# Swapping residues in an antibody Fv against a DUF3574 protein

The target is a DUF3574 domain-containing protein from Bacillota: MAYTGWLRERKRGKRSMYETKIYVGLNDSETMTQHFSTEKYVSILKNVCYSYHVAFSFSVVQGGYFHEDGQYTQENTLVLILIDTDKDIVNEIAKDLCVFFHQESVLITEDEIRAYYVNERL

The starting Fv, numbered sequentially along each chain: VH: QVQLVQSGAEVKKPGASVKVSCKASGYTFTYYEINWVRQAPGQGLEWMGEIFNPGDETYYDEKFQGRVTMTRDTSISTAYMELSRLRSDDTAVYYCARQDLPGFFSFDYWGQGTTVTVSS VL: DIQMTQSPSFLSASVGDRVTITCRASQSIGDVLAWYQQKPEKAPKRLIYKNKPDKSGVPSRFSGSGSGTEFTLTISSLQPEDFATYYCQQLIPNTYTFGQGTKLEIK

Structure prediction before any mutation:
Amino acid sequence: MAYTGWLRERKRGKRSMYETKIYVGLNDSETMTQHFSTEKYVSILKNVCYSYHVAFSFSVVQGGYFHEDGQYTQENTLVLILIDTDKDIVNEIAKDLCVFFHQESVLITEDEIRAYYVNERL
Amino acid sequence: QVQLVQSGAEVKKPGASVKVSCKASGYTFTYYEINWVRQAPGQGLEWMGEIFNPGDETYYDEKFQGRVTMTRDTSISTAYMELSRLRSDDTAVYYCARQDLPGFFSFDYWGQGTTVTVSS
Amino acid sequence: DIQMTQSPSFLSASVGDRVTITCRASQSIGDVLAWYQQKPEKAPKRLIYKNKPDKSGVPSRFSGSGSGTEFTLTISSLQPEDFATYYCQQLIPNTYTFGQGTKLEIK
């Protein structure tokens, strides 16, 4: 795989390169419970990314928070990681995840990065 | 070429069970989910449920919960739908359909349908 | 569950006409909707998903539009082979409910 094209653009200083994370909770926004297995939600996440032809990675994390009445809620969350992905595509992915995961919103974080590949010398 | 070939027509009495098979070919069976849809004479399409990869988890429409069982045998690329305690309003054509990976659960290939007639 | 309501239930039109079929969802489904064509005694065939035509050779006269709760299938110039019943389907993972169908008759 040759990445000389985007490295050349970075050397010219024409654009920033970003790592984007999308945080998608697995508890349904109306019932506040998880309706499908985590494995099913992972399959959905992968299919969304495949449909946009984006490279991706993800992790499964757990969150916890206390309600005002003192009750504790634990929620599984998927963290989708996208490197150097167009903002328009990121936004479309995020919208699809809201619909498929029945979420009112998803959190997006962006970090400006430097990135490069190390190839095996043969 | 993707193909789903279903078992033949069945005539059953009320209270019996029916098991319909759906043999897949032309693709890697374990990469795609199978859904079952039925259509009573002169009526619309009714989603019954799906069998999900991995783990063979099943999700059924509430209407069929407790009477339907969806299974598959990956060694012969075949999905099954069994409906028990049949009644006359279960008379329908039963379809299997492949859920499209790139298309987010839309159904890209369908079996030819299996007619199940329930009569006394 | 998300209810899907199609209109009209029955439609009669002439070759060359522009035909519009509407589907309404009981809650927002984004653009996650498919359209199917079913001819008598045949399995349904996918036409459109997320407002894009299926790559399997769907004629360009078929188009889909809409998002949220209201969706439209349009046939820009009706042909004799378009006699069929048309179904919408929402594809949000709890259930995958269909509209009740629209039977299109060609005069």

All structures and binding outcomes here are computed predictions, not measurements.

## H:I34M + H:N53P + L:V32A + L:Y96K

The model says these four swaps leave the interface about as strong as before. On the heavy chain (H:), neither position holds a steady contact before or after. On the light chain (L:), the smaller L:A32 still rests against target F100, while L:K96 puts a positive charge beside target K40, which the tyrosine only grazed. The starting Fv remains the working design.

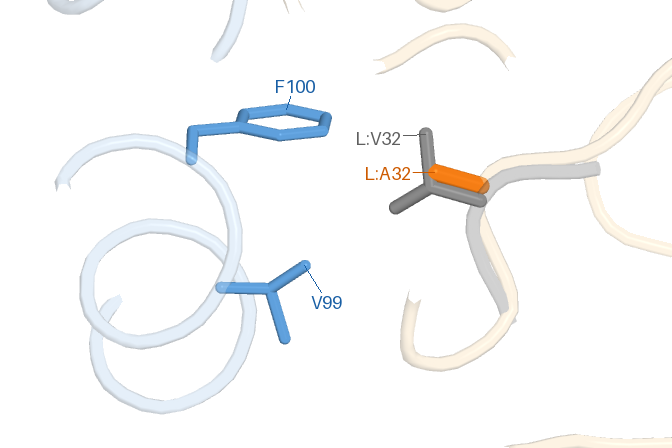
L:V32A beside target V99 and F100, with the old side chain gray, the new one orange and target residues blue. These views use one predicted model apiece and draw its polar contacts as dashes; the text counts only contacts that most of the models share.

## L:V32L + L:N94T

The L:V32L + L:N94T mutant is predicted to bind about equally well. The longer L:L32 reaches target V99 as well as F100, and L:T94 lies against target F36 as the asparagine did. Position L:32 seems tolerant of aliphatic side chains of different sizes. Neither swap is kept.

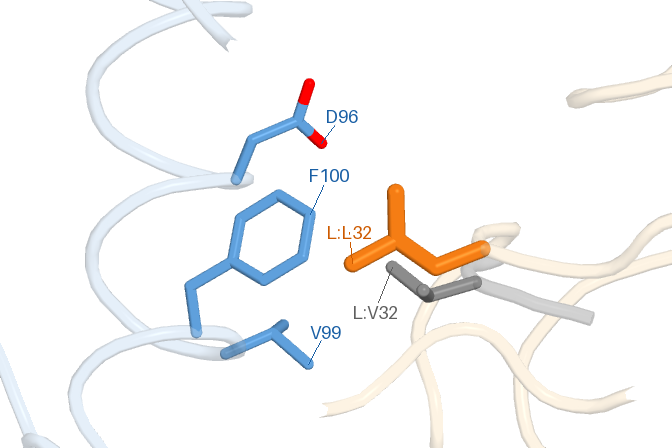
L:V32L beside target D96, V99 and F100.

## H:F52Y + L:Y49L

With H:F52Y + L:Y49L, predicted affinity stays about where it was. H:Y52 preserves the ring's packing against target E39, K40 and S43 and adds a hydrogen bond to the E39 backbone. In the framework, L:L49 gives up a faint touch on target F100. The pair brings no net benefit and is dropped.

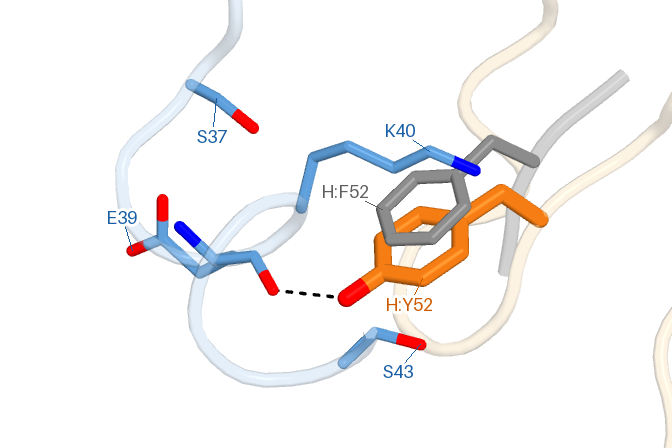
H:F52Y beside target S37, E39, K40 and S43.

## H:L101V + H:P102T

If H:L101V + H:P102T is introduced into CDR-H3, binding is expected to improve. H:V101, like the leucine, only brushes the target. The proline merely grazed target S51, whereas H:T102 hydrogen-bonds to it through its backbone and leans on target Y50. The backbones of H:D100 and H:F104 also gain bonds to target N47 and S51, respectively.

Removing proline frees a backbone NH and may let the loop settle against this helix, though neither swap is tested alone. Both enter the working design.

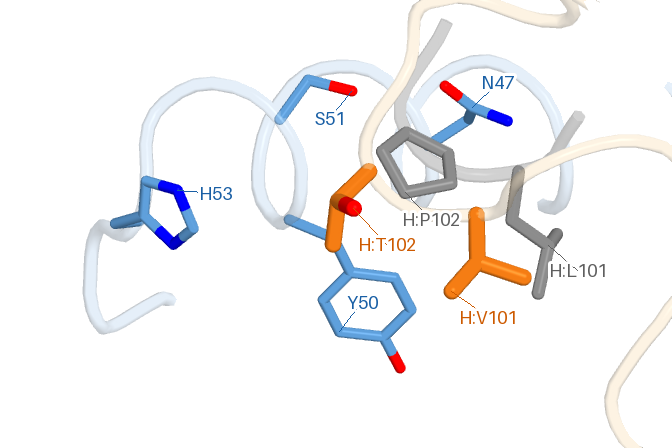
H:P102T and H:L101V beside target N47, Y50, S51 and H53.

## H:E57Y + H:D100S + H:V101H + H:F104T

The short version for this mutant: worse predicted binding. H:Y57 trades a hydrogen bond to target S37 for packing on E39, and H:S100 loses the backbone bond to target N47. H:H101 and H:T104 both bond to target S51, but the ring that lay against target Y52 is gone, and H:T102 loses its contacts. The gains apparently fall short of the losses, and the working design stands.

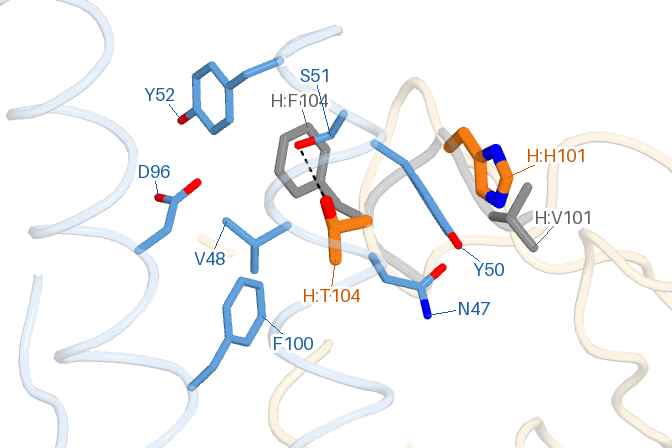
H:F104T and H:V101H beside target N47, V48, Y50, S51, Y52, D96 and F100.

## H:V101Y + L:I29E + L:G30V + L:I92L

The model says these swaps leave binding essentially unchanged. H:Y101 gains packing on target Y50, and L:L92 covers target V99 and F100 as isoleucine did. Positions L:29 and L:30 make little contact either way. Elsewhere H:D100 loses its bond to target N47, perhaps offsetting the gain. Nothing is carried forward.

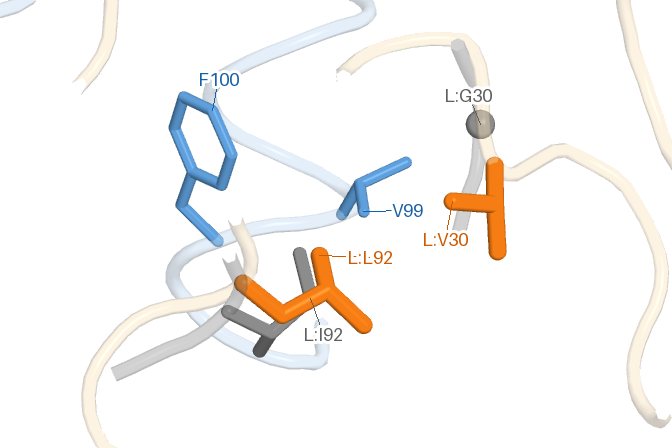
L:I92L and L:G30V beside target V99 and F100.

## H:E33R + L:K50R

The H:E33R + L:K50R mutant is predicted to bind far worse. It cannot be placed reliably on the target, so only the old contacts offer clues. In the working design, which stays, L:K50 forms a salt bridge with target D96 and a hydrogen bond to Y52, while H:E33 skims target S43. Arginine changes the shape of the first and reverses the charge of the second, and either could hurt.

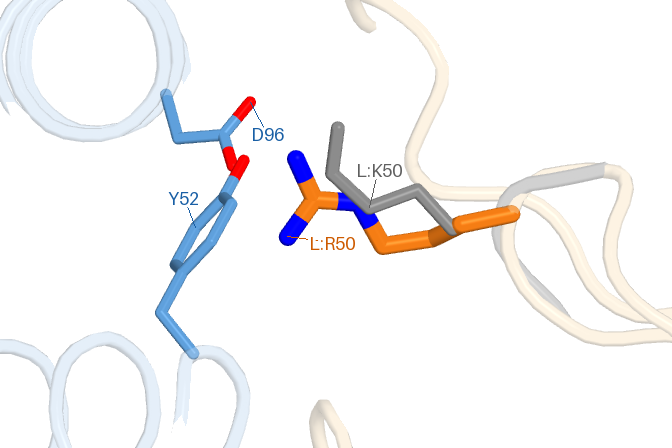
L:K50R laid onto the earlier design's pose, beside target Y52 and D96.

## H:E57H + H:G103Q + L:K50L + L:N94W

With these four swaps, predicted affinity falls steeply, and the new contacts are uncertain. Leucine cannot form L:K50's salt bridge. The other swaps disturb H:E57, bonded to target S37; H:G103, whose backbone bonds to target S51; and L:N94, which rests on target F36. No single cause can be picked out, and all are discarded.

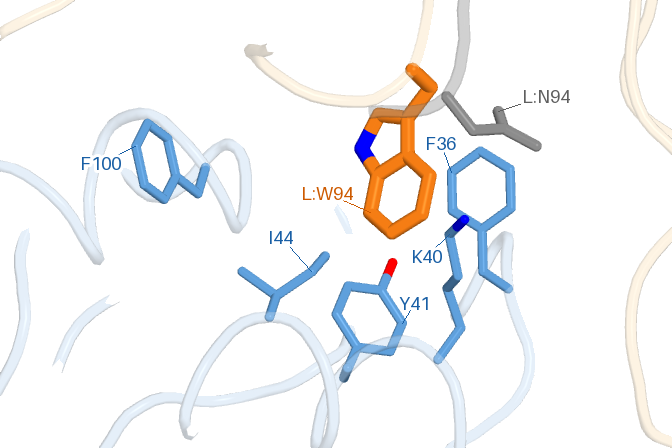
L:N94W beside target F36, K40, Y41, I44 and F100.

## H:F105H + L:K50N

If H:F105H + L:K50N is introduced, binding is expected to weaken sharply. No dependable structure emerges. H:F105 normally sits against target I44, N47 and F100, a largely hydrophobic patch that may suit polar histidine poorly, and L:N50 lacks the charge to pair with target D96. The working design stays.

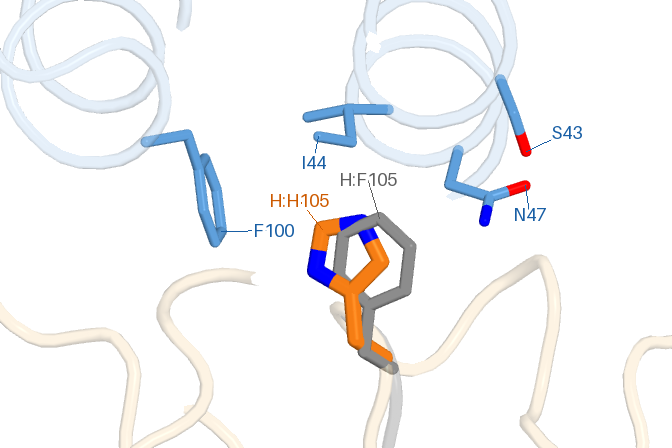
H:F105H beside target S43, I44, N47 and F100.

## L:V32H + L:Y96E

In short, L:V32H + L:Y96E brings little predicted change. L:H32 keeps valine's contact with target F100 and adds a hydrogen bond to target D96, while L:E96 loses a slight touch on target K40. Elsewhere H:E33 gains a salt bridge with that lysine, but H:T102 loses its bond to target S51. These shifts may cancel, and neither swap is kept.

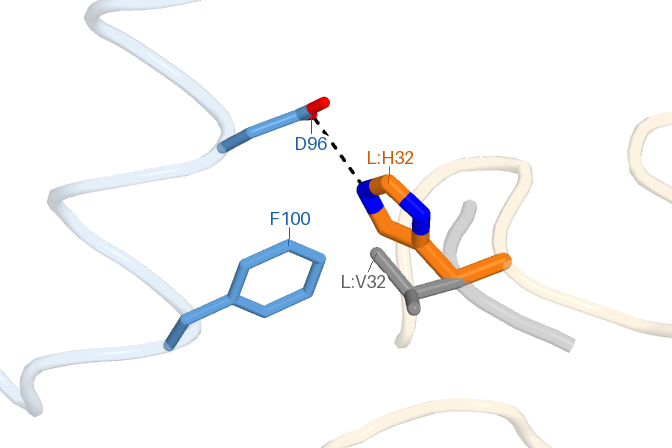
L:V32H beside target D96 and F100.

## H:T102S + L:G30L + L:K50N + L:N94E

The model says this combination greatly weakens the interface, and it leaves the geometry unresolved. Again the charge facing target D96 is removed. Serine also trims H:T102 where it meets target Y50, L:E94 puts a charge where asparagine met target F36, and L:L30 adds bulk near target V99. None is adopted.

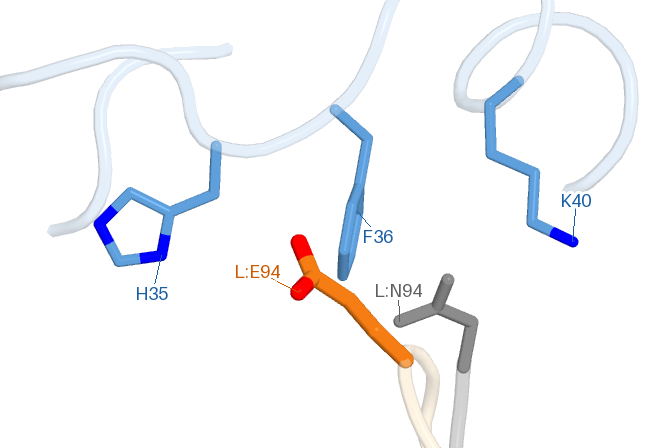
L:N94E laid onto the earlier design's pose, beside target H35, F36 and K40.

## H:T102Y + L:K50I

The H:T102Y + L:K50I mutant binds far worse, according to the prediction, and is set aside. Its placement is unreliable, but isoleucine cannot reproduce lysine's bonds to target D96 and Y52, and tyrosine may crowd CDR-H3 against target Y50 and S51. Every mutant lacking L:K50 fares badly, which implicates that lysine, although it is never swapped alone.

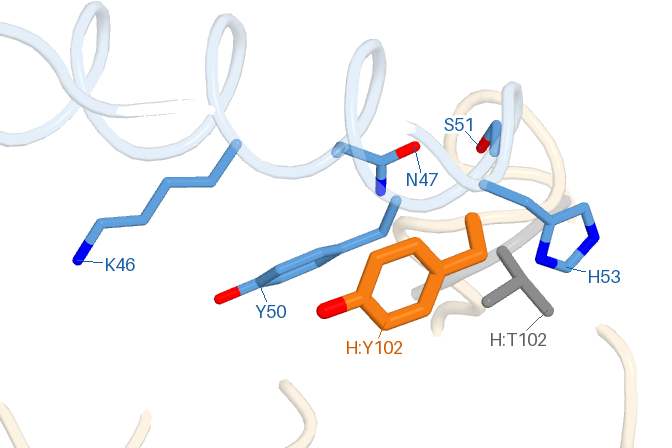
H:T102Y laid onto the earlier design's pose, beside target K46, N47, Y50, S51 and H53.

## H:F52D + H:D100L

With H:F52D + H:D100L, computed affinity drops a long way. H:D52 gains a salt bridge with target K40 but loses the ring's packing on E39 and S43. H:L100 loses the backbone bond to target N47, the binder shifts, and H:T102 and H:F104 lose their bonds to target S51. A new ion pair apparently cannot repay so much, and both swaps are dropped.

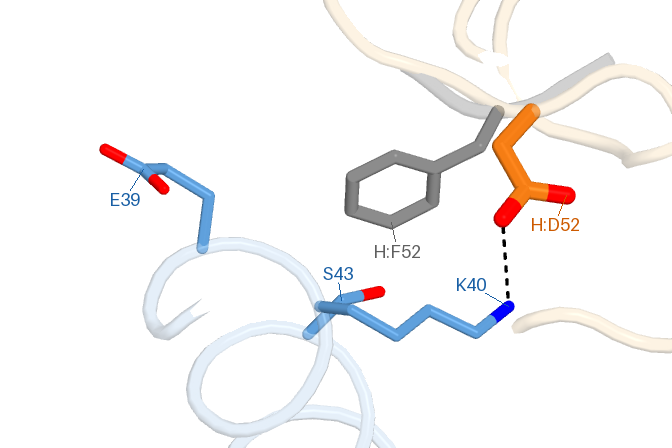
H:F52D beside target E39, K40 and S43.

## H:D100G + H:F105Y + L:I29Y + L:P93S

If these swaps are introduced, binding is predicted to become much weaker, with no trustworthy arrangement to inspect. H:F105 and L:P93 both lie against target I44 and F100, where new hydroxyls may be unwelcome. Glycine at H:100 could loosen the backbone that bonds to target N47, while L:I29 only skirts target V99. The working design is unchanged.

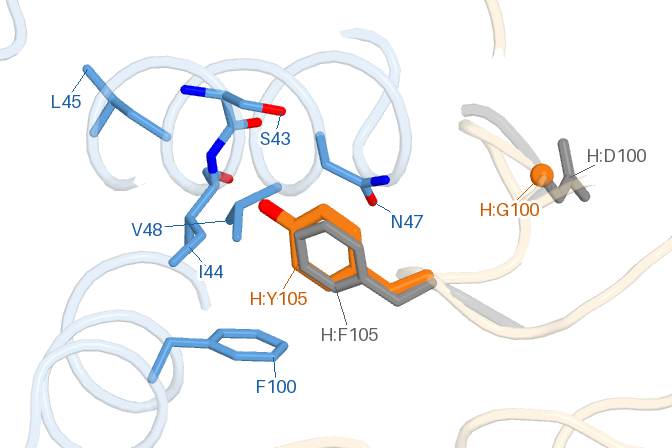
H:F105Y and H:D100G laid onto the earlier design's pose, beside target S43, I44, L45, N47, V48 and F100.

## H:E33D + H:G55N + L:G30Y + L:I92G

The short version for this mutant: far better predicted binding. Where glutamate only skimmed target S43, the shorter H:D33 forms a salt bridge with target K40. Two glycines with little or no contact acquire partners: H:N55 hydrogen-bonds to target E39, and L:Y30 bonds to target E92 while lying against E92 and K95. L:G92 gives up packing on target V99 and F100.

New polar contacts on both helices plausibly outweigh that loss and some in CDR-H3, though the credit cannot be divided. All four swaps join the working design.

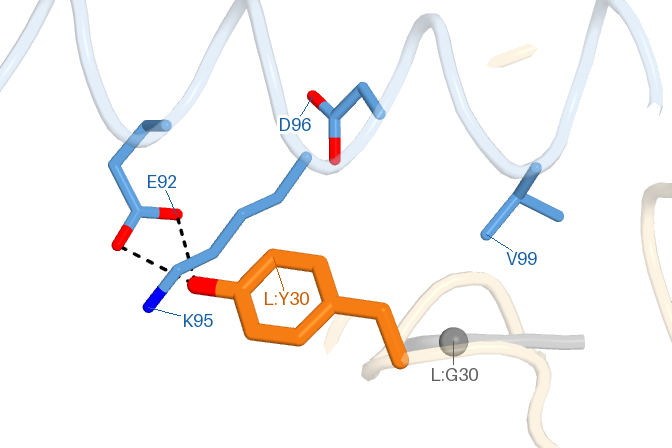
L:G30Y beside target E92, K95, D96 and V99.

## H:F52W + H:N55M

The model says H:F52W + H:N55M severely weakens the interface, and it finds no convincing fit. Tryptophan may be too large for the spot against target E39, K40 and S43 that accepts phenylalanine or tyrosine, and methionine cannot replace H:N55's hydrogen bond to E39. Neither swap is kept.

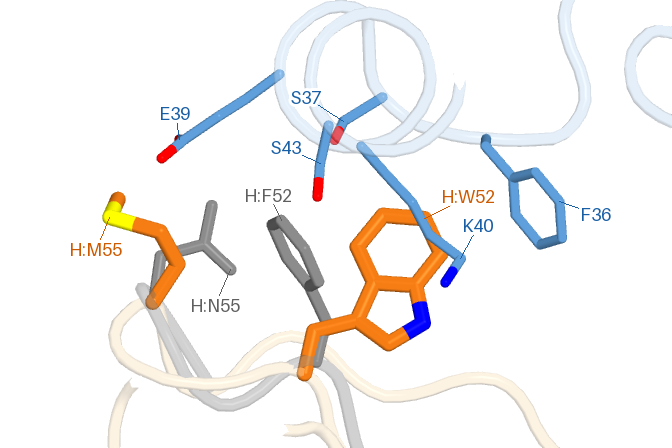
H:F52W and H:N55M laid onto the earlier design's pose, beside target F36, S37, E39, K40 and S43.

## The final design

The best design carries H:E33D + H:G55N + H:L101V + H:P102T + L:G30Y + L:I92G and is predicted to bind far better than the start, with a confidently modelled interface.

Its sequence: VH: QVQLVQSGAEVKKPGASVKVSCKASGYTFTYYDINWVRQAPGQGLEWMGEIFNPNDETYYDEKFQGRVTMTRDTSISTAYMELSRLRSDDTAVYYCARQDVTGFFSFDYWGQGTTVTVSS VL: DIQMTQSPSFLSASVGDRVTITCRASQSIYDVLAWYQQKPEKAPKRLIYKNKPDKSGVPSRFSGSGSGTEFTLTISSLQPEDFATYYCQQLGPNTYTFGQGTKLEIK

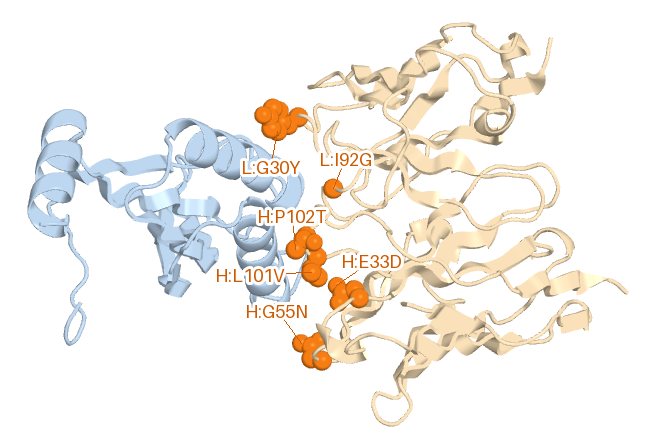
The final complex, with the target pale blue, the binder pale orange and side chains that differ from the start as orange spheres.

## What this target wants from a binder

Around target E39 and K40, the predictions favor acids at H:33 and H:50 to pair with the lysine, a hydrogen-bond donor at H:55, and a phenylalanine-sized ring at H:52.

In CDR-H3, they favor a backbone able to bond to target S51, as with H:V101 and H:T102. Phenylalanines at H:104 and H:105 cover target I44, Y52 and F100 between them.

On the light chain, they favor lysine at L:50 opposite target D96 and tyrosine at L:30 against target E92 and K95, while L:32 accepts varied side chains.

They disfavor replacing L:K50, even with arginine, putting aspartate or tryptophan at H:52, and making H:105 more polar. Because every mutant combines swaps, each of these preferences is an inference.